A surface that mixes charged side chains with small hydrophobic patches sets a binder two tasks: it must cover the nonpolar atoms, and it must leave the neighbouring charges with water or a partner. Such a site lies across the helices and an adjoining loop of this target, an AfsR/SARP family transcriptional regulator from Streptomycetaceae. All structures and binding effects described here were computed, and none was measured.

Target sequence: MRFGVLGPLHAQITGLEVLLEGPRQAKVLAALLVDANKLVTTERLVAVLWDEKAPATAVRQVQDAVSGLRRNLAACGAPSSLISTRRGGYQINLAPDQLDRLEFDRERHLAEGHEAPLEKAAGLRRALACWRGAALADISSQVLELDAARLNEKRAATYKQCGTRSRARIRCRLMRCETAAAFPR

Starting minibinder, 71 residues: HHHHYSRAALYRIRDEMRRRRFYSLYFRLDLALRAVDDNGGHASPSTERAMARILRRFERLRDADDHHHHH

Folding the sequences together gives this model.
């Protein structure tokens, strides 16, 4: 199964796109994914959905959105433990290879450990390959907008670090050199 | 013209936002402060602008809240 926040919100299990029924389910999933493997409080989910204008029924509506999201994930074969109910909120439980943000962070960290410029640049290029567009591009939430902006800033910083070396070398050869000379890898 | 709060003062303001149940402002300021901490105490210009907007919104909401609910 694979989830994505480094672009439009993405959820796929066993090659099936997960049905997100309306903006509430999408925003709940996005909030869980930006804080994957951590407790997301009901207060945070309410703020994500309604900003400062929560209705009296906000907690019930969050519960209903999580319940609906669980059904749609299970319909694609997700385990029942994927989204856990915790004291005070919810948590999505994902391995690093199941979320593009976790994979991006991992690849970027590994690349920063290399001293050789070409190995570092290749690793940064792998990290950037996790991106499909602006973070959460299809999600409208004032709370999540800042999370998305922070992610997009990380992309830009990573691109600048890679692009400085790549610009000097890639200007003439990237489209031909990487495909013709470097593969099968 | 920039108005400067110490980092400690900004964390106290964040906590005040939560106490007043301004959860959207709380989470946005919290994220901005963590980004500054992760960047060695330096705020990017976009982070500074975001914090300034958050703090202006808080001042307006707090003033309204004090007139109606806090004696």
């Amino acid at each position: 199964m694979r989830f994505g926040v480094l672009g439009p919100l993405h959820a796929q299990i066993t090659g099936l796109e997960v049905l997100l029924e309306g903006p509430r389910q999408a925003k709940v999933l996005a909030a869980l994914l930006v804080d994957a493997n951590k407790l997301v409080t009901t207060e945070r989910l309410v703020a994500v959905l309604w900003d400062e204008k929560a209705p009296a029924t906000a907690v019930r509506q969050v519960q209903d959105a999580v319940s609906g999201l669980r059904r749609n994930l299970a319909a694609c074969g997700a385990p029942s433990s994927l989204i856990s109910t915790r004291r005070g909120g919810y948590q999505i439980n994902l391995a690093p290879d199941q979320l593009d943000r976790l994979e991006f962070d991992r690849e970027r960290h590994l690349a920063e450990g290399h001293e050789a410029p070409l190995e570092k640049a290749a690793g940064l290029r792998r990290a950037l390959a996790c991106w499909r567009g602006a973070a959460l591009a299809d999600i409208s939430s004032q709370v999540l907008e800042l999370d998305a902006a922070r992610l997009n800033e990380k992309r830009a910083a990573t691109y600048k670090q890679c692009g400085t070396r790549s610009r000097a070398r890639i200007r003439c050869r990237l489209m031909r050199c990487e495909t013709a000379a470097a593969f099968p890898r | 013209h920039h108005h400067h709060y110490s980092r400690a003062a900004l964390y106290r303001i964040r906590d005040e936002m939560r106490r007043r149940r301004f959860y959207s402002l709380y989470f946005r300021l919290d994220l901005a402060l963590r980004a500054v901490d992760d960047n060695g105490g330096h705020a990017s210009p976009s982070t500074e602008r975001a914090m300034a907007r958050i703090l202006r919104r808080f001042e307006r909401l707090r003033d309204a809240d004090d007139h109606h609910h806090h004696h």

In the starting model, the binder's second helix supplied most of the interface. Its Tyr23 and Phe27 lay against target Glu43, while its Arg28 and Leu31 reached target Leu146. Each variant was made from the best design so far, called the reference, and compared with it.

The combination R28I, R34Y and A35Y was predicted to be harmful. On the binder's second helix, Arg28 had rested against target Val143 and Leu146, whereas the other two residues only grazed target Arg150. The variant could not be placed reliably, so the damage could not be traced to any one change.

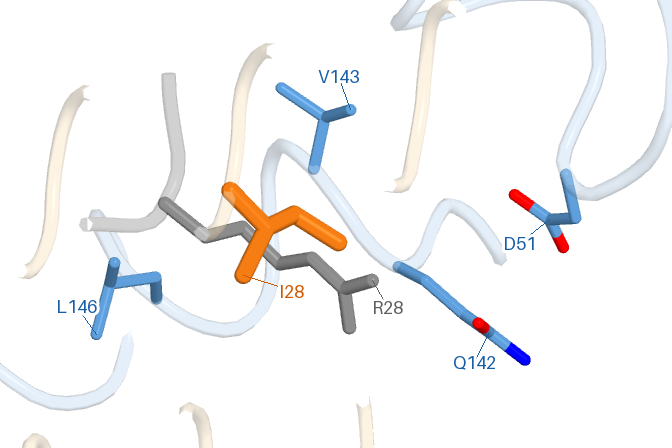
R28I is shown near target Asp51, Gln142, Val143 and Leu146, with the old side chain gray, the new one orange and target residues blue. The close-ups each come from a single predicted structure, whose polar contacts are dashed; the discussion ignores those that don't recur across predictions.

L31F came out far ahead in the prediction and became the reference. The leucine had touched target Leu146 and Asp147, and the phenylalanine kept the Leu146 contact. The binder shifted, bringing its Arg21 against target Lys53 and giving up hydrogen bonds to target Asp51 and Glu52. A broad ring may cover the hydrophobic patch better, although the repositioning could also have contributed.

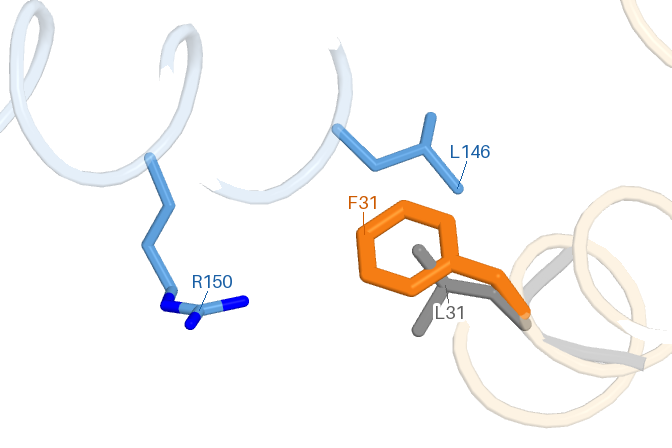
L31F is shown beside target Leu146 and Arg150, with the old binder laid onto the new pose.

Together, R28K and L61F were expected to hurt badly. Binder Arg28 had hydrogen-bonded to target Gln142, and Leu61, on the third helix, had leaned on target Glu52. Lysine keeps arginine's charge but lacks its flat, branched tip, and phenylalanine needs more room than leucine. Either might have mattered, but no dependable arrangement emerged.

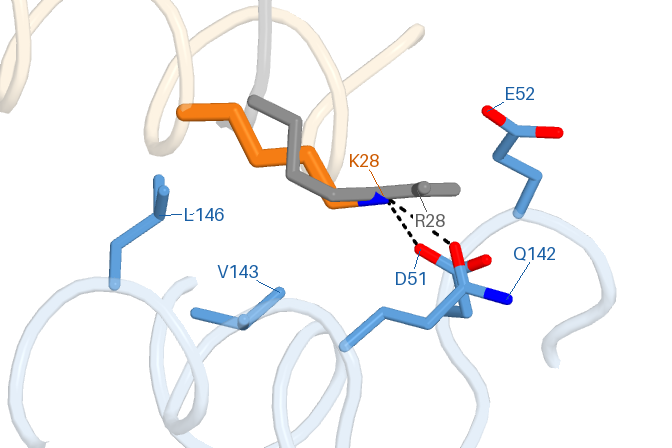
R28K is shown with target Asp51, Glu52, Gln142, Val143 and Leu146.

Y23F with L61N fell far behind in the prediction. Binder Tyr23 had nestled among target Glu43, Val46, Ala47 and Ala54. One change removed its hydroxyl, while the other put a polar amide where leucine had met target Glu52. With the binding geometry uncertain, their effects could not be separated.

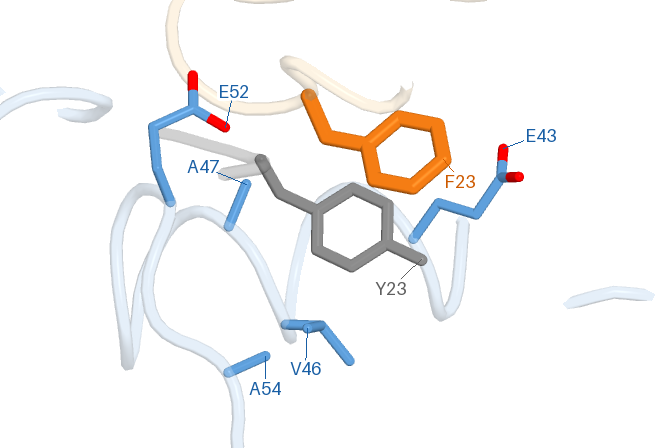
Y23F is shown among target Glu43, Val46, Ala47, Glu52 and Ala54.

A32F and H69R were predicted to be helpful, and both were carried forward. Binder Ala32 had made no lasting contact, but phenylalanine reached target Leu146, adding a second ring beside binder Phe31. Near the binder's end, His69 had brushed target Lys53, and arginine found no steady partner. The added hydrophobic contact seemed the likelier cause, though it was not tested alone.

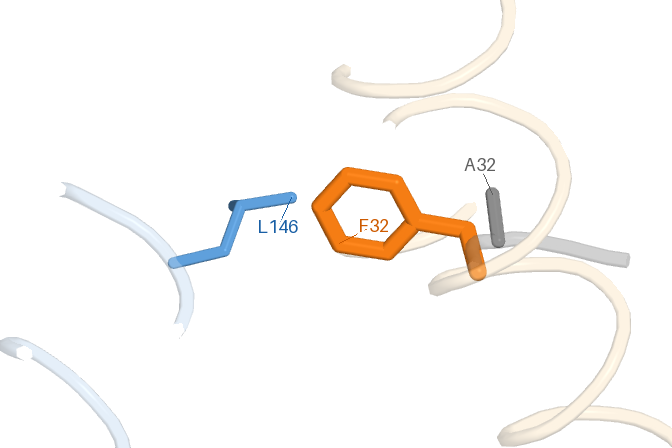
A32F is shown beside target Leu146.

The variant with R28Q, R57K and H68R came out ahead in the prediction and became the reference. Binder Gln28 preserved the hydrogen bond to target Gln142 and the contact with Leu146, so neither required a positive charge. At binder position 57, a salt bridge to target Glu52 gave way to a hydrogen bond to Gln142, whose amide can both donate and accept. That pairing may have helped, despite binder Arg68 approaching the like charge of target Lys53.

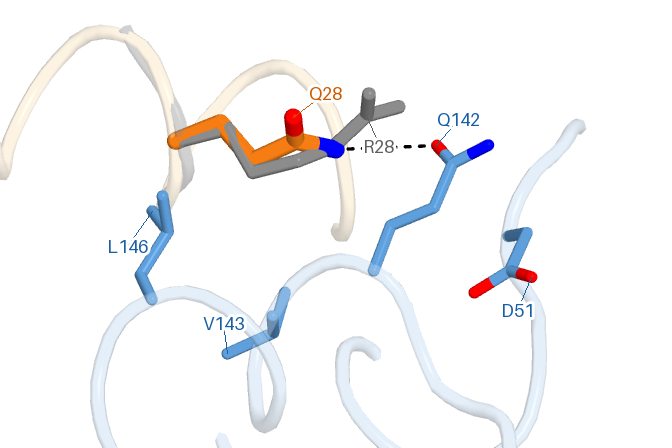
R28Q is shown with target Asp51, Gln142, Val143 and Leu146.

R7L, S44T and R49E were jointly expected to hurt. These binder positions, in the first helix, a loop and the third helix, had no stable target contact before or after. Elsewhere, binder Arg21 lost its hold on target Lys53 and Ala54, while binder Ser24 gained hydrogen bonds to target Asp51 and Glu52. The effect was presumably indirect.

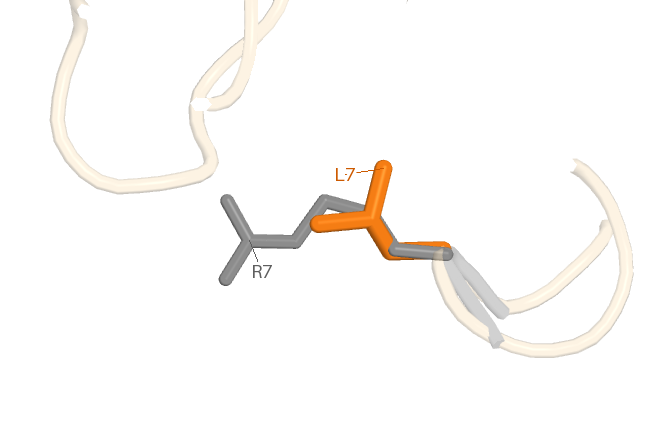
R7L is shown with the old binder laid onto the new pose and no target residue close enough to draw.

Pairing E59D with L61A was predicted to be harmful. Binder position 59 stayed clear of the target, but shortening Leu61 removed its contact with target Glu52. Binder Arg21 again lost its backbone hydrogen bond to target Ala54, suggesting that the leucine helped seat the binder against that loop.

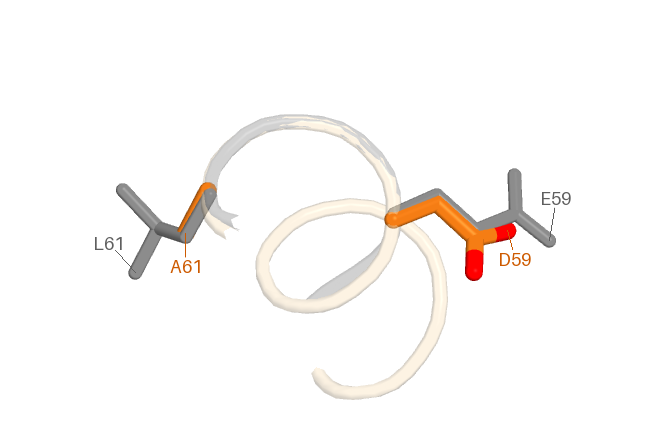
L61A and E59D are shown with the old binder laid onto the new pose and no target residue in drawing range.

R12A was predicted to be harmless but brought no gain, so the reference stood. Neither side chain at this first-helix position engaged the target steadily, which fitted the neutral result.

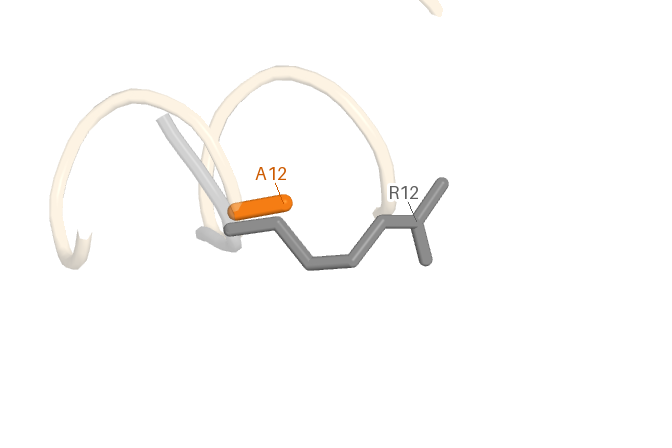
R12A is shown with no target residue close enough to draw.

A35L, S44T and R56D came out level in the prediction and were not kept. None of these binder positions held a persistent contact in either form. Binder Arg68 moved away from target Lys53, but separating those like charges brought no evident net benefit.

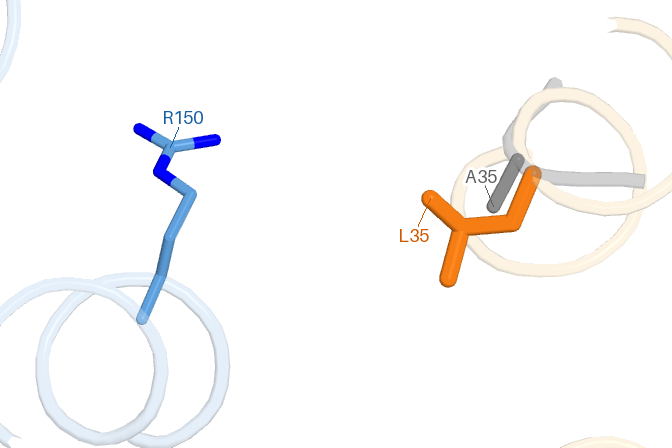
A35L is shown near target Arg150.

R21S, S24P and K57P were predicted to be very harmful. Serine lost the contacts that the binder's loop residue Arg21 had made with target Lys53 and Ala54. In a shifted pose, binder Pro24 touched target Ala47, Trp50, Asp51 and Glu52, while binder Pro57 met Glu52 instead of bonding to Gln142. Proline lacks a backbone amide hydrogen and can disturb helices, so strain may have compounded the lost bonds.

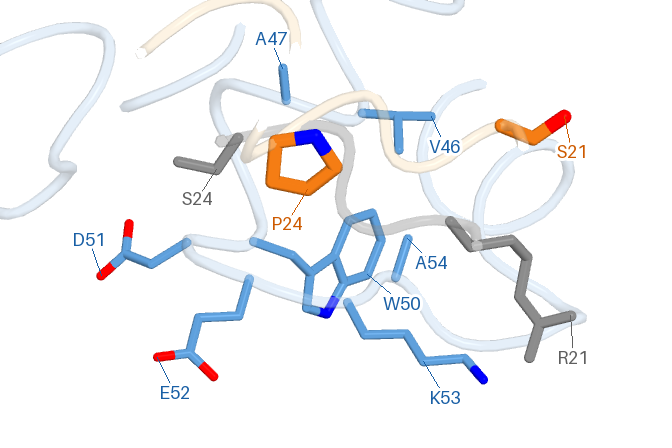
S24P and R21S are shown with target Val46, Ala47 and Trp50 through Ala54.

The prediction put Q28H, F32Y and K57L far behind the reference. Binder Gln28 and Lys57 had both hydrogen-bonded to target Gln142, and binder Phe32 had covered target Leu146. No trustworthy pose remained to inspect. Leucine's side chain cannot hydrogen-bond and histidine presents its polar atoms differently, so disruption around Gln142 was plausible, as was a cost from tyrosine's hydroxyl.

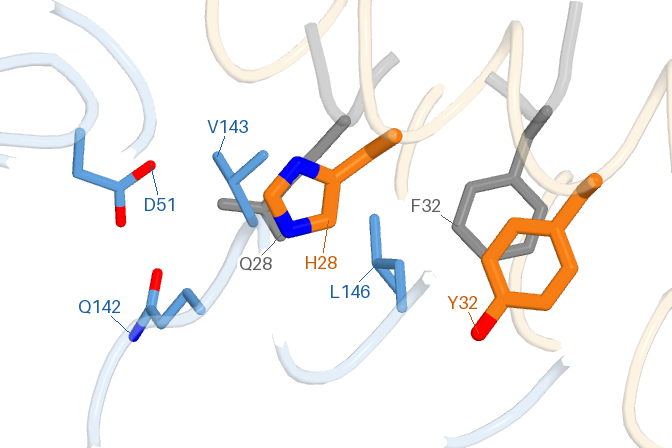
Q28H and F32Y are shown with target Asp51, Gln142, Val143 and Leu146.

S24K plus F27Y was expected to hurt greatly. Binder Ser24 had sat against target Asp51, and binder Phe27 against target Glu43, Arg44 and Ala47. Although lysine might seem a natural partner for aspartate, the complex could not be modelled with confidence. Both changes added bulk, perhaps more than the interface could accommodate.

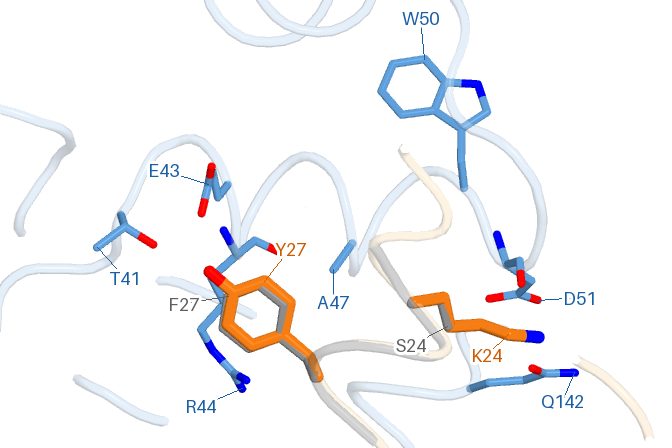
F27Y and S24K are shown on the earlier design's pose, near target Glu43, Arg44, Ala47 and Asp51.

On its own, L61A came out behind in the prediction. The contact with target Glu52 vanished, the binder shifted, and its Arg21 released target Lys53 and Ala54. New hydrogen bonds to target Asp51 and Glu52 evidently did not compensate. This change alone could therefore have explained the earlier setback with E59D.

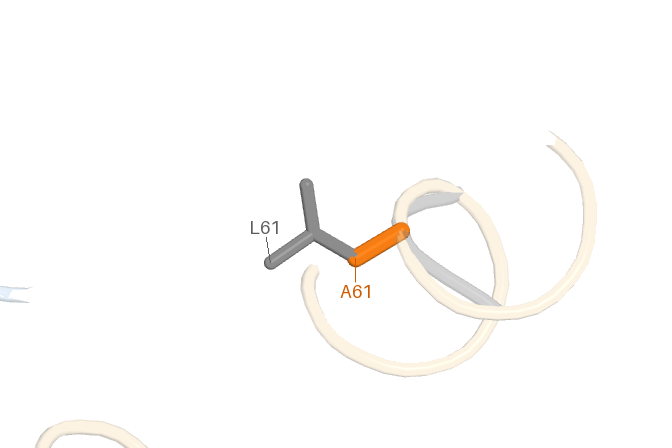
L61A is shown with the old binder laid onto the new pose and no target residue near enough to draw.

A9E, A35L and S44T were expected neither to help nor to hurt, and the reference stayed. Binder Leu35 only skimmed target Arg150, while positions 9 and 44 remained outside the interface, apparently leaving little to gain or lose.

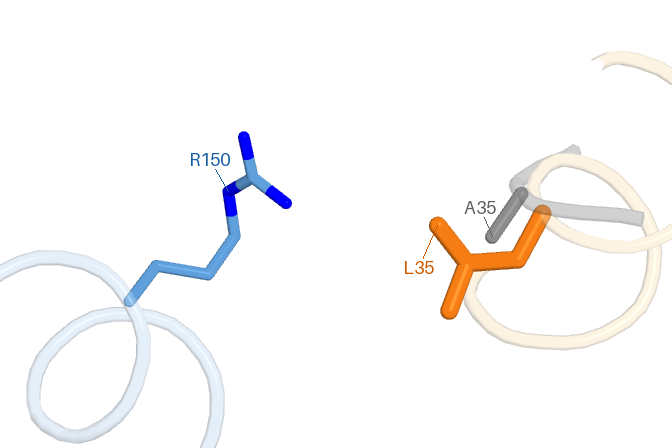
A35L is shown alongside target Arg150.

Combining F27M, F58W and L61A was predicted to be helpful and gave a new reference. Binder Met27 met the same target residues as phenylalanine had, Glu43, Arg44 and Ala47, and its flexible chain may have fitted them better. Binder Trp58 made no steady target contact, so any contribution was probably indirect. Binder Ala61 again lacked the contact with target Glu52, yet binder Arg21 now stayed on the loop and also reached target Ala56. The accompanying changes thus offset or removed the cost of L61A, though neither could be credited individually.

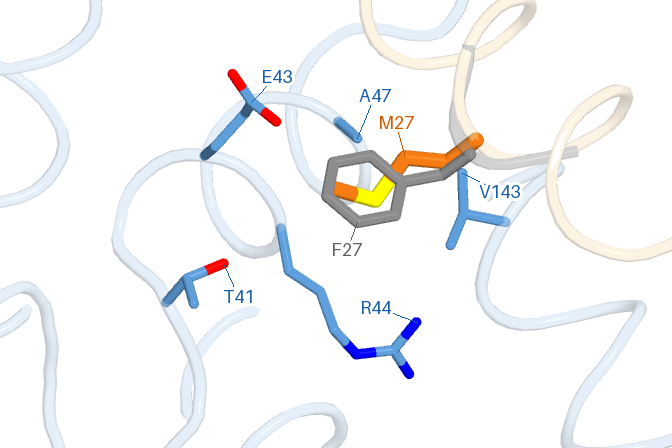
F27M is shown with target Thr41, Glu43, Arg44, Ala47 and Val143.

The single change S24N came out far behind in the prediction. Serine had simply rested on target Asp51, whereas asparagine hydrogen-bonded to it and to the backbone of target Ala47, and touched target Val143. These added contacts did not explain the loss. Crowding was a possibility, since every variant with a larger residue here had fared much worse.

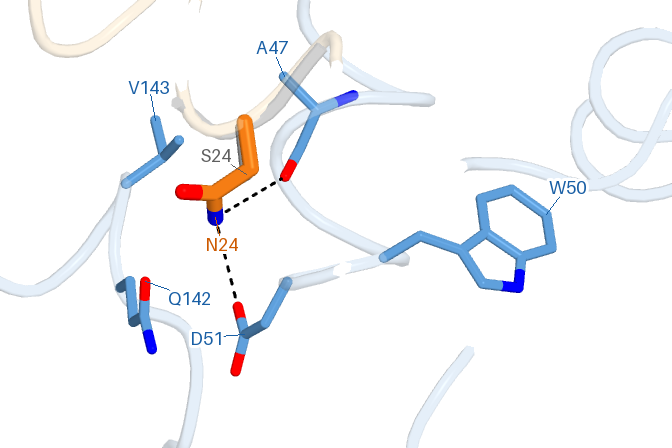
S24N is shown among target Ala47, Trp50, Asp51, Gln142 and Val143.

The best design overall carried F27M, R28Q, L31F, A32F, R57K, F58W, L61A, H68R and H69R. It came out far ahead of the start in the prediction, with a confidently modelled interface.

Final sequence: HHHHYSRAALYRIRDEMRRRRFYSLYMQLDFFLRAVDDNGGHASPSTERAMARILRKWERARDADDHRRHH

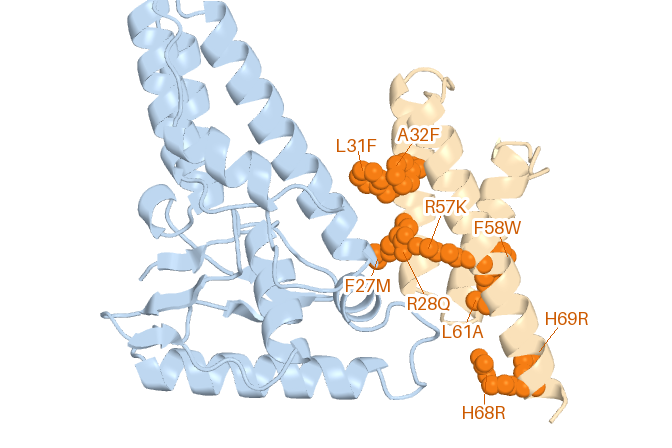
The final complex is shown with the target pale blue, the binder pale orange and side chains that differ from the start as orange spheres.

Taken together, the predictions favored aromatic rings at binder positions 31 and 32 over target Leu146, with the clearest evidence for Phe31. They also favored hydrogen-bonding side chains at binder positions 28 and 57, glutamine and lysine, facing target Gln142. Binder Tyr23 and a hydrophobic residue at 27 covered the surface around target Ala47. At the edges, binder Arg21 held the backbone of target Ala54, while binder Arg18 and Asp65 formed salt bridges with target Glu43 and Lys53, respectively, although those two binder positions were never varied.

The predictions favored keeping a small serine at binder position 24, and went against variants that loosened Arg21, introduced helical prolines or shortened Leu61 without compensating changes. Extra hydrogen bonds to target Asp51 repeatedly accompanied poorer predicted binding, so overall fit appeared to matter more than added polar contacts.